The starting design is an antibody Fv, a heavy chain (HC) paired with a light chain (LC), and it has no well-defined position on its target. That target is Tim50, a subunit of the mitochondrial inner membrane import translocase, from Dictyostelium discoideum. Every complex described here is modeled, and every binding outcome is a prediction rather than a measurement.

Target sequence: PGGKKYTLVIDIDALTEITKTSKYPTLYKRAGLDFFLDHLRKDYEIYLYFNGNIPQNKYEQLQFKIDTNGKYFTGLLYPETGIKERNQFSKKIEMLDRDPSKVIFIDAASPYDHPNVINIGKFKSNSKDKLLIELLPVLESF

Starting design: VH: EVQLVESGGGLVQPGGSLRLSCAASGFTFSSYSMNWVRQAPGKGLEWVSYISSSGSYIYYADSVKGRFTISRDNAKNSLSLQMNSLRDEDTAVYYCARETVEYDSYGMDVWGQGTTVTVSS VL: DIQMTQSPSSVSASVGDRVTITCRASQGISSWLAWYQQKPGKAPKFLIYDASSLQSGVPSRFSGSGSGTDFTLTISSLQPEDFATYYCQQANSFPYTFGGGTKVEIK

Predicted structure:
């Protein structure tokens, strides 16, 4: 809102993976996640998007695990009915009432029909990629 | 042993109030979301309310909104349901049930034995 | 709200029979579905989570399948202790909703 020039909407699957390699699922953060969010929150409002692969009763728990002190995310976006549909995502962006040219979507899957989509792929916890860190200069150049 | 024990059921007049309690033992209560589920005599299961592990997120079935209040005391390992303005249709066995903590494990994995609420004039 | 429709409402079966129970959601719920077994006078017992994963201690004769809107619970060879009422439950969104139940009874 006030004072922030751009809006980021980030698919949770681009940031984390939940694995079932033990009795209890473990949430893994993509490399550089905290550094990425902490740097960008100064100039961006940041929304965490739940893409319909995650049931509603897990949203609070996941938000807390990613943003323990409540300092990164401006808010959450999620499908109206919990059904996974890419087109519902575009409708949720429209509800933010922001200039579309100033809304950037960071996507984990196939490209959406949105002008400012950056696809960095679904994070897999056995990956050591540095895509979040490599994306920082791009996002900071705006 | 993981256990949930409900108490506080009884006979009450329409319009009256009851407070149900659920005592948890054998697990770290503060790590689990909790539910109340009820079952009217001869009928199926009906979800009533949910409270997140911290108590920050609370949801109710439409049939009980504004009349029932779920709460938890993590220091005492206790879940509660305050039921006000009771109606005949609230007559049921009330179960407390523990939500699984796994993100793609969906369900209530531990149930108490239930406490019976009868609303009758 | 997501309606869960269970069928049949009851089934008469003999020990050793294969029993199939279906559950249909009014909207897609991915695999966010659980199955419960309830015997008279007892609390429900958690049977299957994630549509197809057996809870610890559940006999392998129980299996679940399905995703989206159509789900099935199968008992491959019915045992005397399996006579009970079975419920499906969606955990996709609040309010959580249960199917109407399927009573499996002795023929």
């Amino acid at each position: 809102p006030g004072g922030k020039k751009y809006t980021l909407v980030i698919d949770i699957d681009a940031l984390t993976e939940i694995t079932k390699t033990s009795k209890y699922p473990t949430l893994y953060k993509r490399a550089g996640l905290d550094f990425f969010l902490d740097h960008l929150r100064k100039d961006y409002e940041i929304y965490l998007y739940f893409n319909g692969n995650i049931p509603q009763n897990k949203y609070e728990q996941l938000q807390f695990k990613i943003d323990t002190n409540g300092k990164y995310f401006t808010g959450l976006l999620y499908p109206e009915t919990g059904i996974k549909e890419r087109n519902q995502f575009s409708k949720k962006i429209e509800m933010l009432d922001r200039d579309p040219s100033k809304v950037i979507f960071i996507d984990a899957a196939s490209p959406y029909d949105h002008p400012n989509v950056i696809n960095i792929g679904k994070f897999k916890s056995n990956s050591k990629d540095k895509l979040l860190i490599e994306l920082l200069p791009v996002l900071e150049s705006f | 042993e993981v256990q949930l024990v409900e108490s506080g059921g009884g006979l009450v007049q329409p319009g009256g109030s009851l407070r149900l309690s659920c005592a948890a033992s054998g697990f770290t209560f503060s790590s689990y979301s909790m539910n109340w589920v009820r079952q009217a005599p001869g009928k199926g299961l009906e979800w009533v309310s949910y409270i997140s592990s911290s108590g920050s997120y609370i949801y109710y079935a439409d049939s009980v909104k504004g009349r029932f209040t779920i709460s938890r005391d993590n220091a005492k390992n206790s879940l509660s349901l305050q039921m006000n303005s009771l109606r005949d249709e609230d007559t049921a066995v009330y179960y407390c049930a523990r939500e699984t903590v796994e993100y793609d494990s969906y369900g209530m994995d531990v149930w108490g034995q239930g406490t019976t609420v009868t609303v009758s004039s | 709200d997501i309606q869960m429709t269970q069928s049949p409402s009851s089934v008469s079966a003999s020990v050793g029979d294969r029993v199939t129970i279906t559950c249909r959601a009014s909207q897609g719920i991915s695999s966010w579905l659980a199955w419960y077994q309830q015997k008279p006078g007892k609390a429900p017992k958690f049977l299957i989570y994630d549509a197809s994963s057996l809870q610890s201690g559940v006999p392998s004769r129980f299996s679940g399948s399905g995703s989206g809107t159509d789900f099935t619970l199968t008992i491959s060879s019915l045992q005397p202790e399996d006579f009970a009422t079975y419920y499906c439950q969606q955990a996709n969104s609040f309010p959580y909703t249960f199917g109407g139940g399927t009573k499996v009874e002795i023929k």

Numbering is sequential along each chain. Residues without an HC or LC label belong to the target.

## Design 1: HC 103, LC 50

The mutations are HC tyrosine 103 to threonine and LC aspartate 50 to tyrosine. Neither original residue has contacts that can be trusted. One would expect this variant to bind just as poorly as the starting design, which remains the incumbent. The Fv still fails to settle on a site.

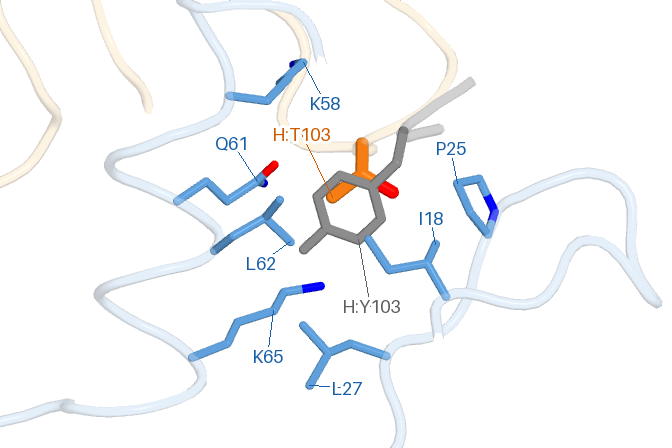
HC tyrosine 103 (gray) to threonine (orange), with target residues in blue, including Ile18, Pro25, Lys58 and Leu62. The close-ups each come from a single predicted structure, whose polar contacts are dashed; only those that persist from model to model count as bonds in the text.

## Design 2: HC 33, LC 50

HC serine 33 changes to asparagine and LC aspartate 50 to alanine, again with no reliable contacts beforehand. Predicted association is on par with the incumbent's, and equally poor. The placement remains uncertain, but this design becomes the incumbent and both mutations carry forward.

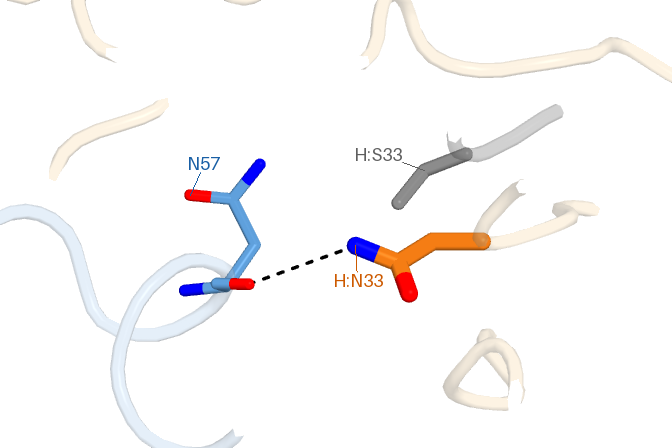
HC serine 33 to asparagine, with target Asn57.

## Design 3: HC 53 and 103

HC serine 53 goes to tyrosine and HC tyrosine 103 to tryptophan. Neither old residue has an identifiable partner. Here the prediction is that binding is up, and this design becomes the incumbent.

A defined complex appears. HC Tyr53 rests against Glu60, while HC Trp103 lies against Ile18, Lys20, Pro25, Lys58 and Leu62. The aliphatic residues and lysine stems offer a nonpolar patch that plausibly suits a broad indole ring, although either mutation could be responsible.

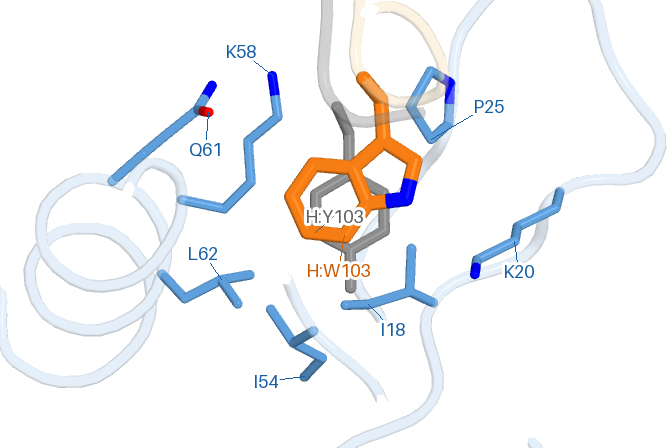
HC tyrosine 103 to tryptophan, with target Ile18, Lys20, Pro25, Lys58 and Leu62.

## Design 4: HC 56, 101 and 103, LC 91

This design takes HC serine 56 to lysine, HC valine 101 to aspartate, HC tryptophan 103 to methionine and LC alanine 91 to valine. The tryptophan covers the nonpolar patch, and the others only graze Glu60, Lys58 and Pro55, respectively. The variant is predicted to bind about as tightly as the incumbent, which stays.

HC Met103 keeps Ile18, Pro25 and Leu62 and reaches Leu27 and Lys65, suggesting that the patch also accepts a flexible hydrophobic side chain. HC Asp101 gains a backbone hydrogen bond with Gln61, while HC Lys56 and LC Val91 remain marginal. HC Tyr57 loses Gln63 and Leu76, so gains and losses may cancel.

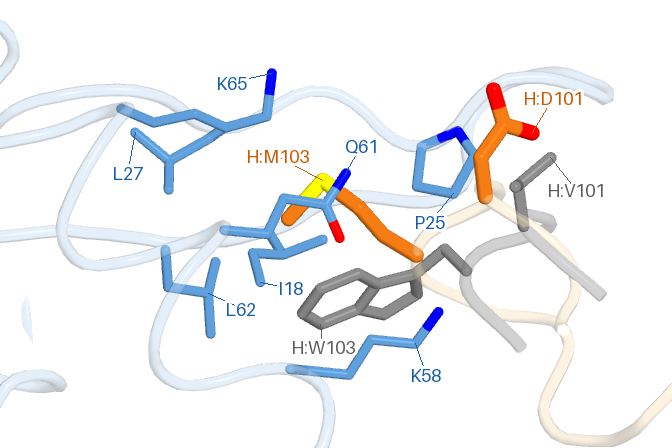
HC tryptophan 103 to methionine and HC valine 101 to aspartate, with target Ile18, Pro25, Leu27, Gln61 and Leu62.

## Design 5: HC 101 and 105, LC 91

HC valine 101 changes to tryptophan, HC serine 105 to aspartate and LC alanine 91 to methionine. Both old HC residues brush Lys58, and the alanine brushes Pro55. All told, the variant is predicted to bind more weakly, and it is dropped.

The Fv loses its defined placement. Added bulk or charge may disturb the fit of the loops, but no dependable contacts remain to show the cause.

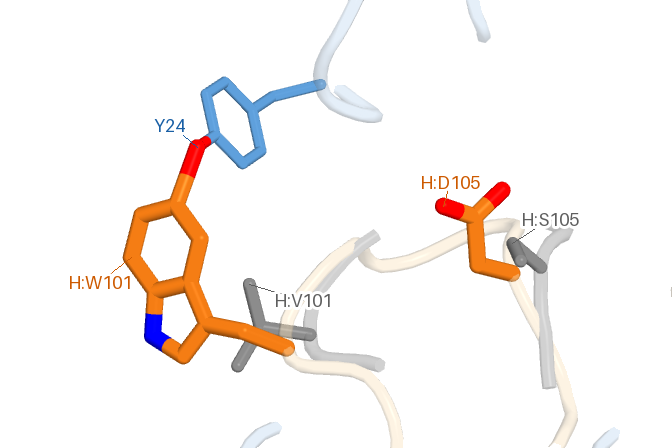
HC valine 101 to tryptophan and HC serine 105 to aspartate, with target Tyr24.

## Design 6: HC 33, 53 and 54

HC asparagine 33 and HC tyrosine 53 both revert to serine, and HC serine 54 goes to arginine. In the incumbent, the asparagine skims Asn57, the tyrosine leans on Glu60, and HC Ser54 hydrogen-bonds to that glutamate. One would expect this variant to bind more weakly than the incumbent, which stands.

Again no clear complex forms. Arginine complements glutamate in charge but may be too long to replace a close hydroxyl contact. The reversions could also contribute.

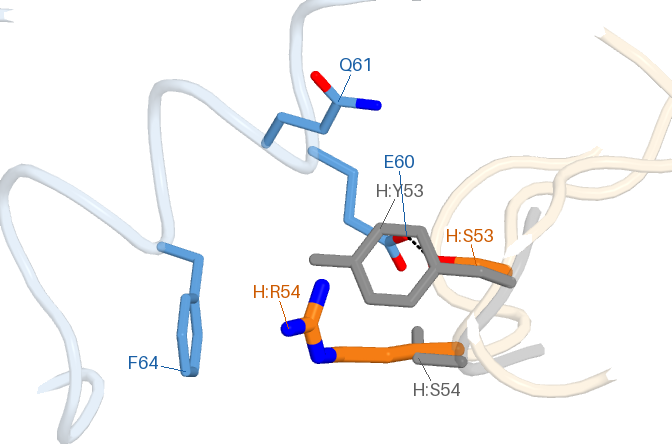
HC serine 54 to arginine and HC tyrosine 53 to serine, with target Glu60, Gln61 and Phe64.

## Design 7: HC 53, 101 and 102, LC 30 and 93

The HC mutations are tyrosine 53 to serine, valine 101 to isoleucine and glutamate 102 to aspartate. The LC mutations are serine 30 to tyrosine and serine 93 to arginine. Beforehand, HC Tyr53 lies on Glu60, HC Val101 grazes Lys58, and HC Glu102 has a backbone hydrogen bond with that lysine. LC Ser30 has no steady partner, and LC Ser93 just reaches Gln56. Predicted association is favored over the incumbent's, and all five mutations carry forward.

LC Tyr30 packs against Gly52 and Asn53 and hydrogen-bonds to the Gly52 backbone. LC Arg93 lies along Gln56 and bonds to the Ile54 backbone. HC Asp102 keeps the Lys58 bond and adds a salt bridge with Lys23, while HC Ser53 and HC Ile101 touch only lightly. The wider LC footprint and the new charge pair are likely contributors, though their shares cannot be separated.

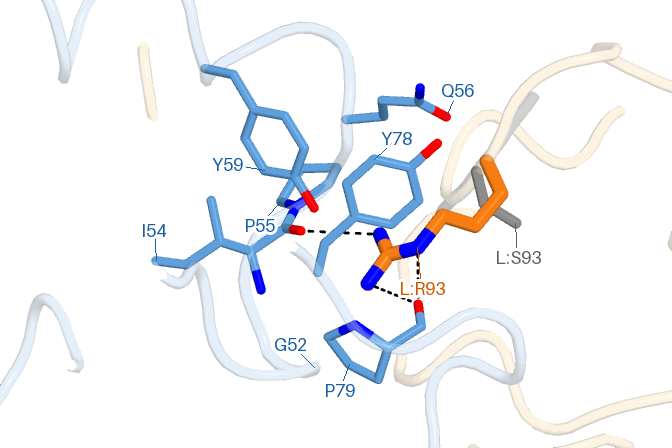
LC serine 93 to arginine, with target Ile54, Gln56, Tyr59 and Tyr78.

## Design 8: HC 52, LC 92 and 93

HC serine 52 goes to arginine, LC asparagine 92 to histidine and LC arginine 93 to histidine. The serine hydrogen-bonds to Glu60, the asparagine pairs backbone to backbone with Gln56, and LC Arg93 contacts Ile54 and Gln56. The variant is predicted to bind less tightly than the incumbent and is set aside.

HC Arg52 forms a salt bridge with Glu60, LC His92 adds contacts with Gly52 and Pro55, and LC His93 bonds to target Tyr59. However, the hydrogen bonds from HC Ser54 to Glu60 and from HC Tyr59 to Gln56 disappear, and HC Tyr57 leaves Leu76. The new contacts may not repay the disturbance to their neighbors.

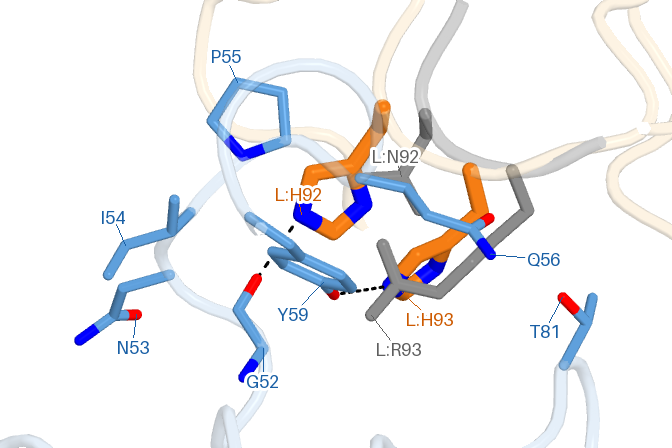
LC arginine 93 and LC asparagine 92, each to histidine, with target Gly52, Pro55, Gln56 and Tyr59.

## Design 9: HC 101, LC 91

HC isoleucine 101 returns to valine, and LC alanine 91 goes to tyrosine. The isoleucine makes glancing contact with Lys58, as does the alanine with Pro55 and Asn57. The computed call is that binding is flat, so the incumbent stays.

LC Tyr91 packs against Pro55, a common pairing of aromatic ring and proline, while HC Val101 remains peripheral. HC Asp104 gains a salt bridge with Lys20, but HC Glu99 loses its bond to Asn57. The exchange appears roughly even.

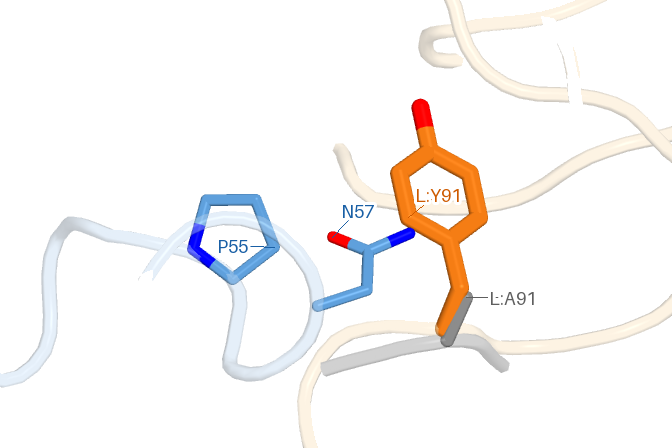
LC alanine 91 to tyrosine, with target Pro55 and Asn57.

## Design 10: HC 53 and 103, LC 91

HC serine 53 changes to tyrosine, HC tryptophan 103 to phenylalanine and LC alanine 91 to tyrosine. The serine skims Glu60, the tryptophan covers the nonpolar patch, and the alanine brushes Pro55 and Asn57. All told, the variant is predicted to bind more strongly, and it becomes the incumbent.

HC Tyr53 rests on Glu60 and LC Tyr91 on Pro55. HC Phe103 gives up Lys20 but keeps Ile18, Pro25, Lys58 and Leu62, adding a backbone hydrogen bond with Lys58. The smaller ring may let the loop seat well while the tyrosines fill space elsewhere, but the gain belongs to the combination.

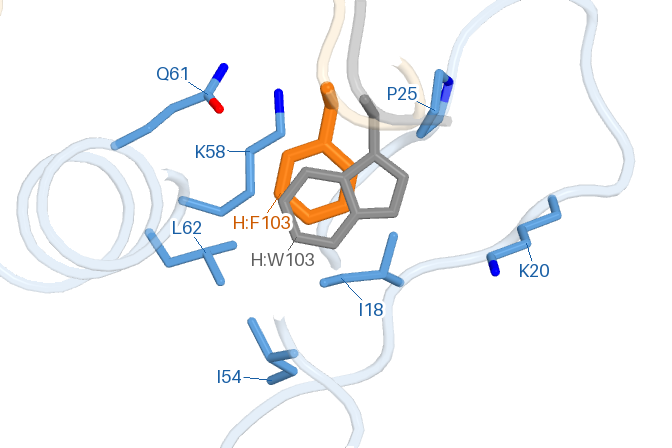
HC tryptophan 103 to phenylalanine, with target Ile18, Pro25, Lys58 and Leu62.

## Design 11: HC 103, LC 54

HC phenylalanine 103, on the nonpolar patch, returns to tryptophan, and LC leucine 54, which has no lasting contact, goes to arginine. One would expect this variant to bind about as tightly as the incumbent, which is retained.

HC Trp103 covers the same residues without the backbone bond to Lys58, and LC Arg54 finds no partner. The patch seems to accept either ring.

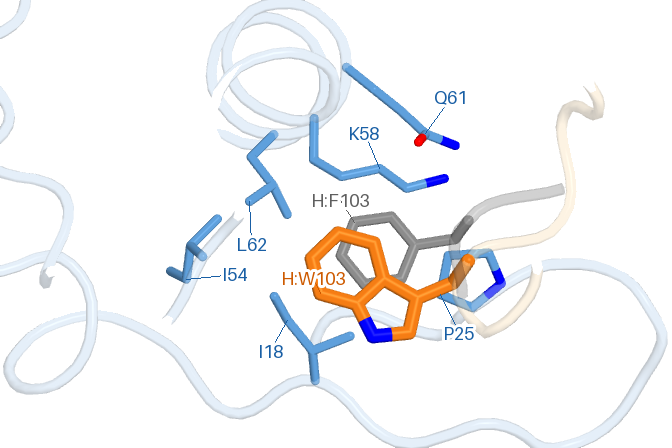
HC phenylalanine 103 to tryptophan, with target Ile18, Pro25, Lys58 and Leu62.

## Design 12: HC 57

The sole mutation is HC tyrosine 57 to asparagine. The tyrosine lies against Glu60 and Leu76 and hydrogen-bonds to Gln63. Modeled association is on par with the incumbent's, and the mutation is not kept.

HC Asn57 hydrogen-bonds to Glu60 instead, and HC Glu99 regains its bond to target Asn57. The ring appears dispensable, perhaps because polar contacts compensate for the lost packing.

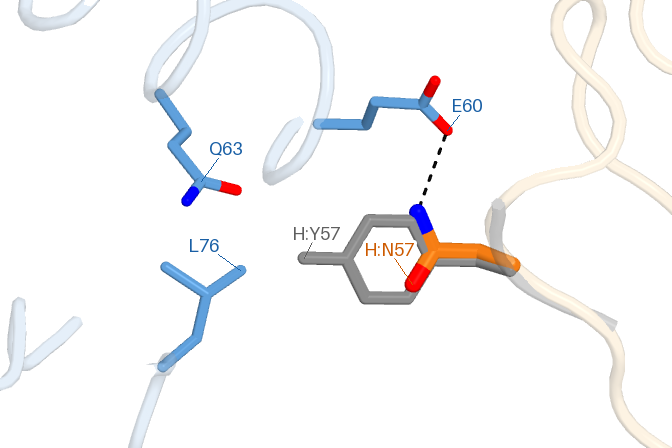
HC tyrosine 57 to asparagine, with target Glu60, Gln63 and Leu76.

## Design 13: HC 106

HC tyrosine 106, which packs against target Asn57, changes to phenylalanine. The variant is predicted to bind about as tightly as the incumbent, which stays.

HC Phe106 preserves that packing, so the hydroxyl probably contributes little. HC Phe103 loses Ile18 and its backbone bond with Lys58, while HC Tyr53 gains Gln61 and HC Asp102 gains Tyr24.

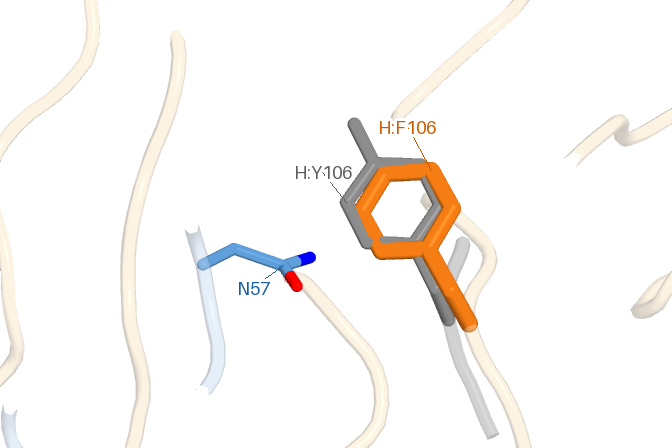
HC tyrosine 106 to phenylalanine, with target Asn57.

## Design 14: HC 33, 103 and 106

HC asparagine 33 goes to histidine, HC phenylalanine 103 to tryptophan and HC tyrosine 106 to phenylalanine. HC Asn33 grazes target Asn57, HC Tyr106 rests on it, and HC Phe103 occupies the patch. The prediction is flat binding, and the incumbent is unchanged.

HC His33 bonds to the backbone of target Asn57, from which HC Phe106 largely withdraws. HC Trp103 holds the patch and trades the backbone bond with Lys58 for one with Lys23. These look like alternative contacts of similar worth.

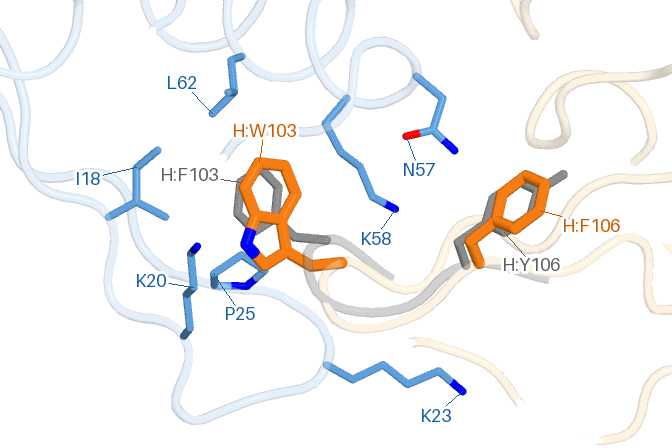
HC phenylalanine 103 to tryptophan and HC tyrosine 106 to phenylalanine, with target Ile18, Lys23, Pro25, Asn57 and Lys58.

## Design 15: HC 50 and 58, LC 54

HC tyrosine 50 changes to tryptophan, HC isoleucine 58 to threonine and LC leucine 54 to arginine. The tyrosine lightly touches Asn57, and the others have no steady contact. All told, the variant is predicted to bind more weakly, and it is dropped.

HC Trp50 presses against target Asn57, while the other new residues stay unengaged. HC Tyr57 leaves Leu76, and HC Phe103 loses Ile18 and its Lys58 bond. The larger ring may shift the fit, but similar losses are tolerated in earlier designs, so the contacts do not fully explain the decline.

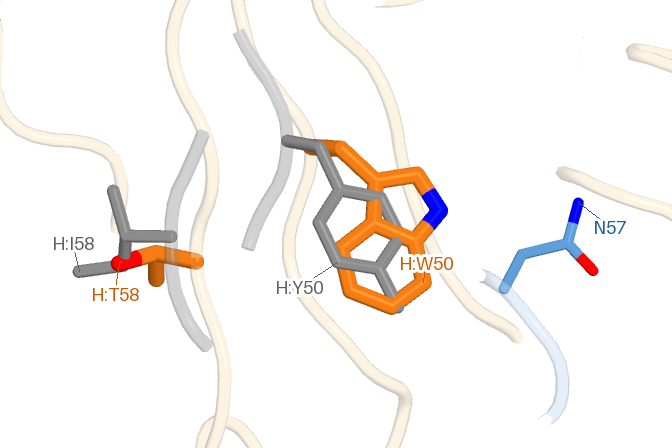
HC tyrosine 50 to tryptophan and HC isoleucine 58 to threonine, with target Asn57.

## What the predictions favor

Design 10 is the best overall. It is predicted to bind far better than the starting design, with moderate confidence in its modeled interface. It differs from the start by HC Asn33, HC Tyr53, HC Ile101, HC Asp102, HC Phe103, LC Tyr30, LC Ala50, LC Tyr91 and LC Arg93.

Final design: VH: EVQLVESGGGLVQPGGSLRLSCAASGFTFSSYNMNWVRQAPGKGLEWVSYISYSGSYIYYADSVKGRFTISRDNAKNSLSLQMNSLRDEDTAVYYCARETIDFDSYGMDVWGQGTTVTVSS VL: DIQMTQSPSSVSASVGDRVTITCRASQGIYSWLAWYQQKPGKAPKFLIYAASSLQSGVPSRFSGSGSGTDFTLTISSLQPEDFATYYCQQYNRFPYTFGGGTKVEIK

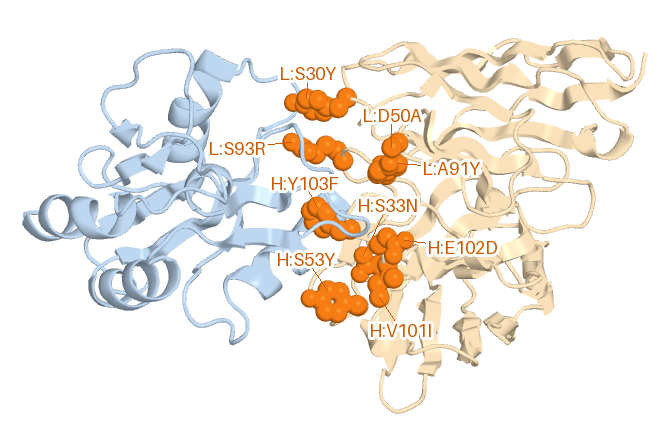
The final complex, with the target in pale blue, the binder in pale orange and side chains that differ from the start as orange spheres.

The predictions favor a binder that follows the target from Gly52 to Gln63 and covers the patch formed by Ile18, Pro25, Lys58 and Leu62. That patch suits a large hydrophobic side chain at HC 103: phenylalanine, tryptophan or, in one combination, methionine. Glu60 suits small hydrogen-bond donors at HC 52 and 54, with tyrosine at HC 53 compatible but not essential. Target Asn57 meets a ring at HC 106, with or without a hydroxyl, and HC 57 accepts tyrosine or asparagine.

In the favored light chain, LC Tyr30 covers Gly52 and Asn53, while LC Trp32 and LC Tyr91 pack against Pro55. The long, polar LC Arg93 reaches target Gln56, Tyr59 and Tyr78. LC Asn92, LC Phe94 and LC Tyr96 supply hydrogen bonds along Gln56 and Asn57.

The combinations to avoid include those with arginine at HC 52 or 54, despite the nearby glutamate, and those with tryptophan at HC 50 or 101, although none of these mutations is tested alone. Around Glu60 in particular, the predictions favor keeping the serine hydrogen bonds over adding an opposite charge.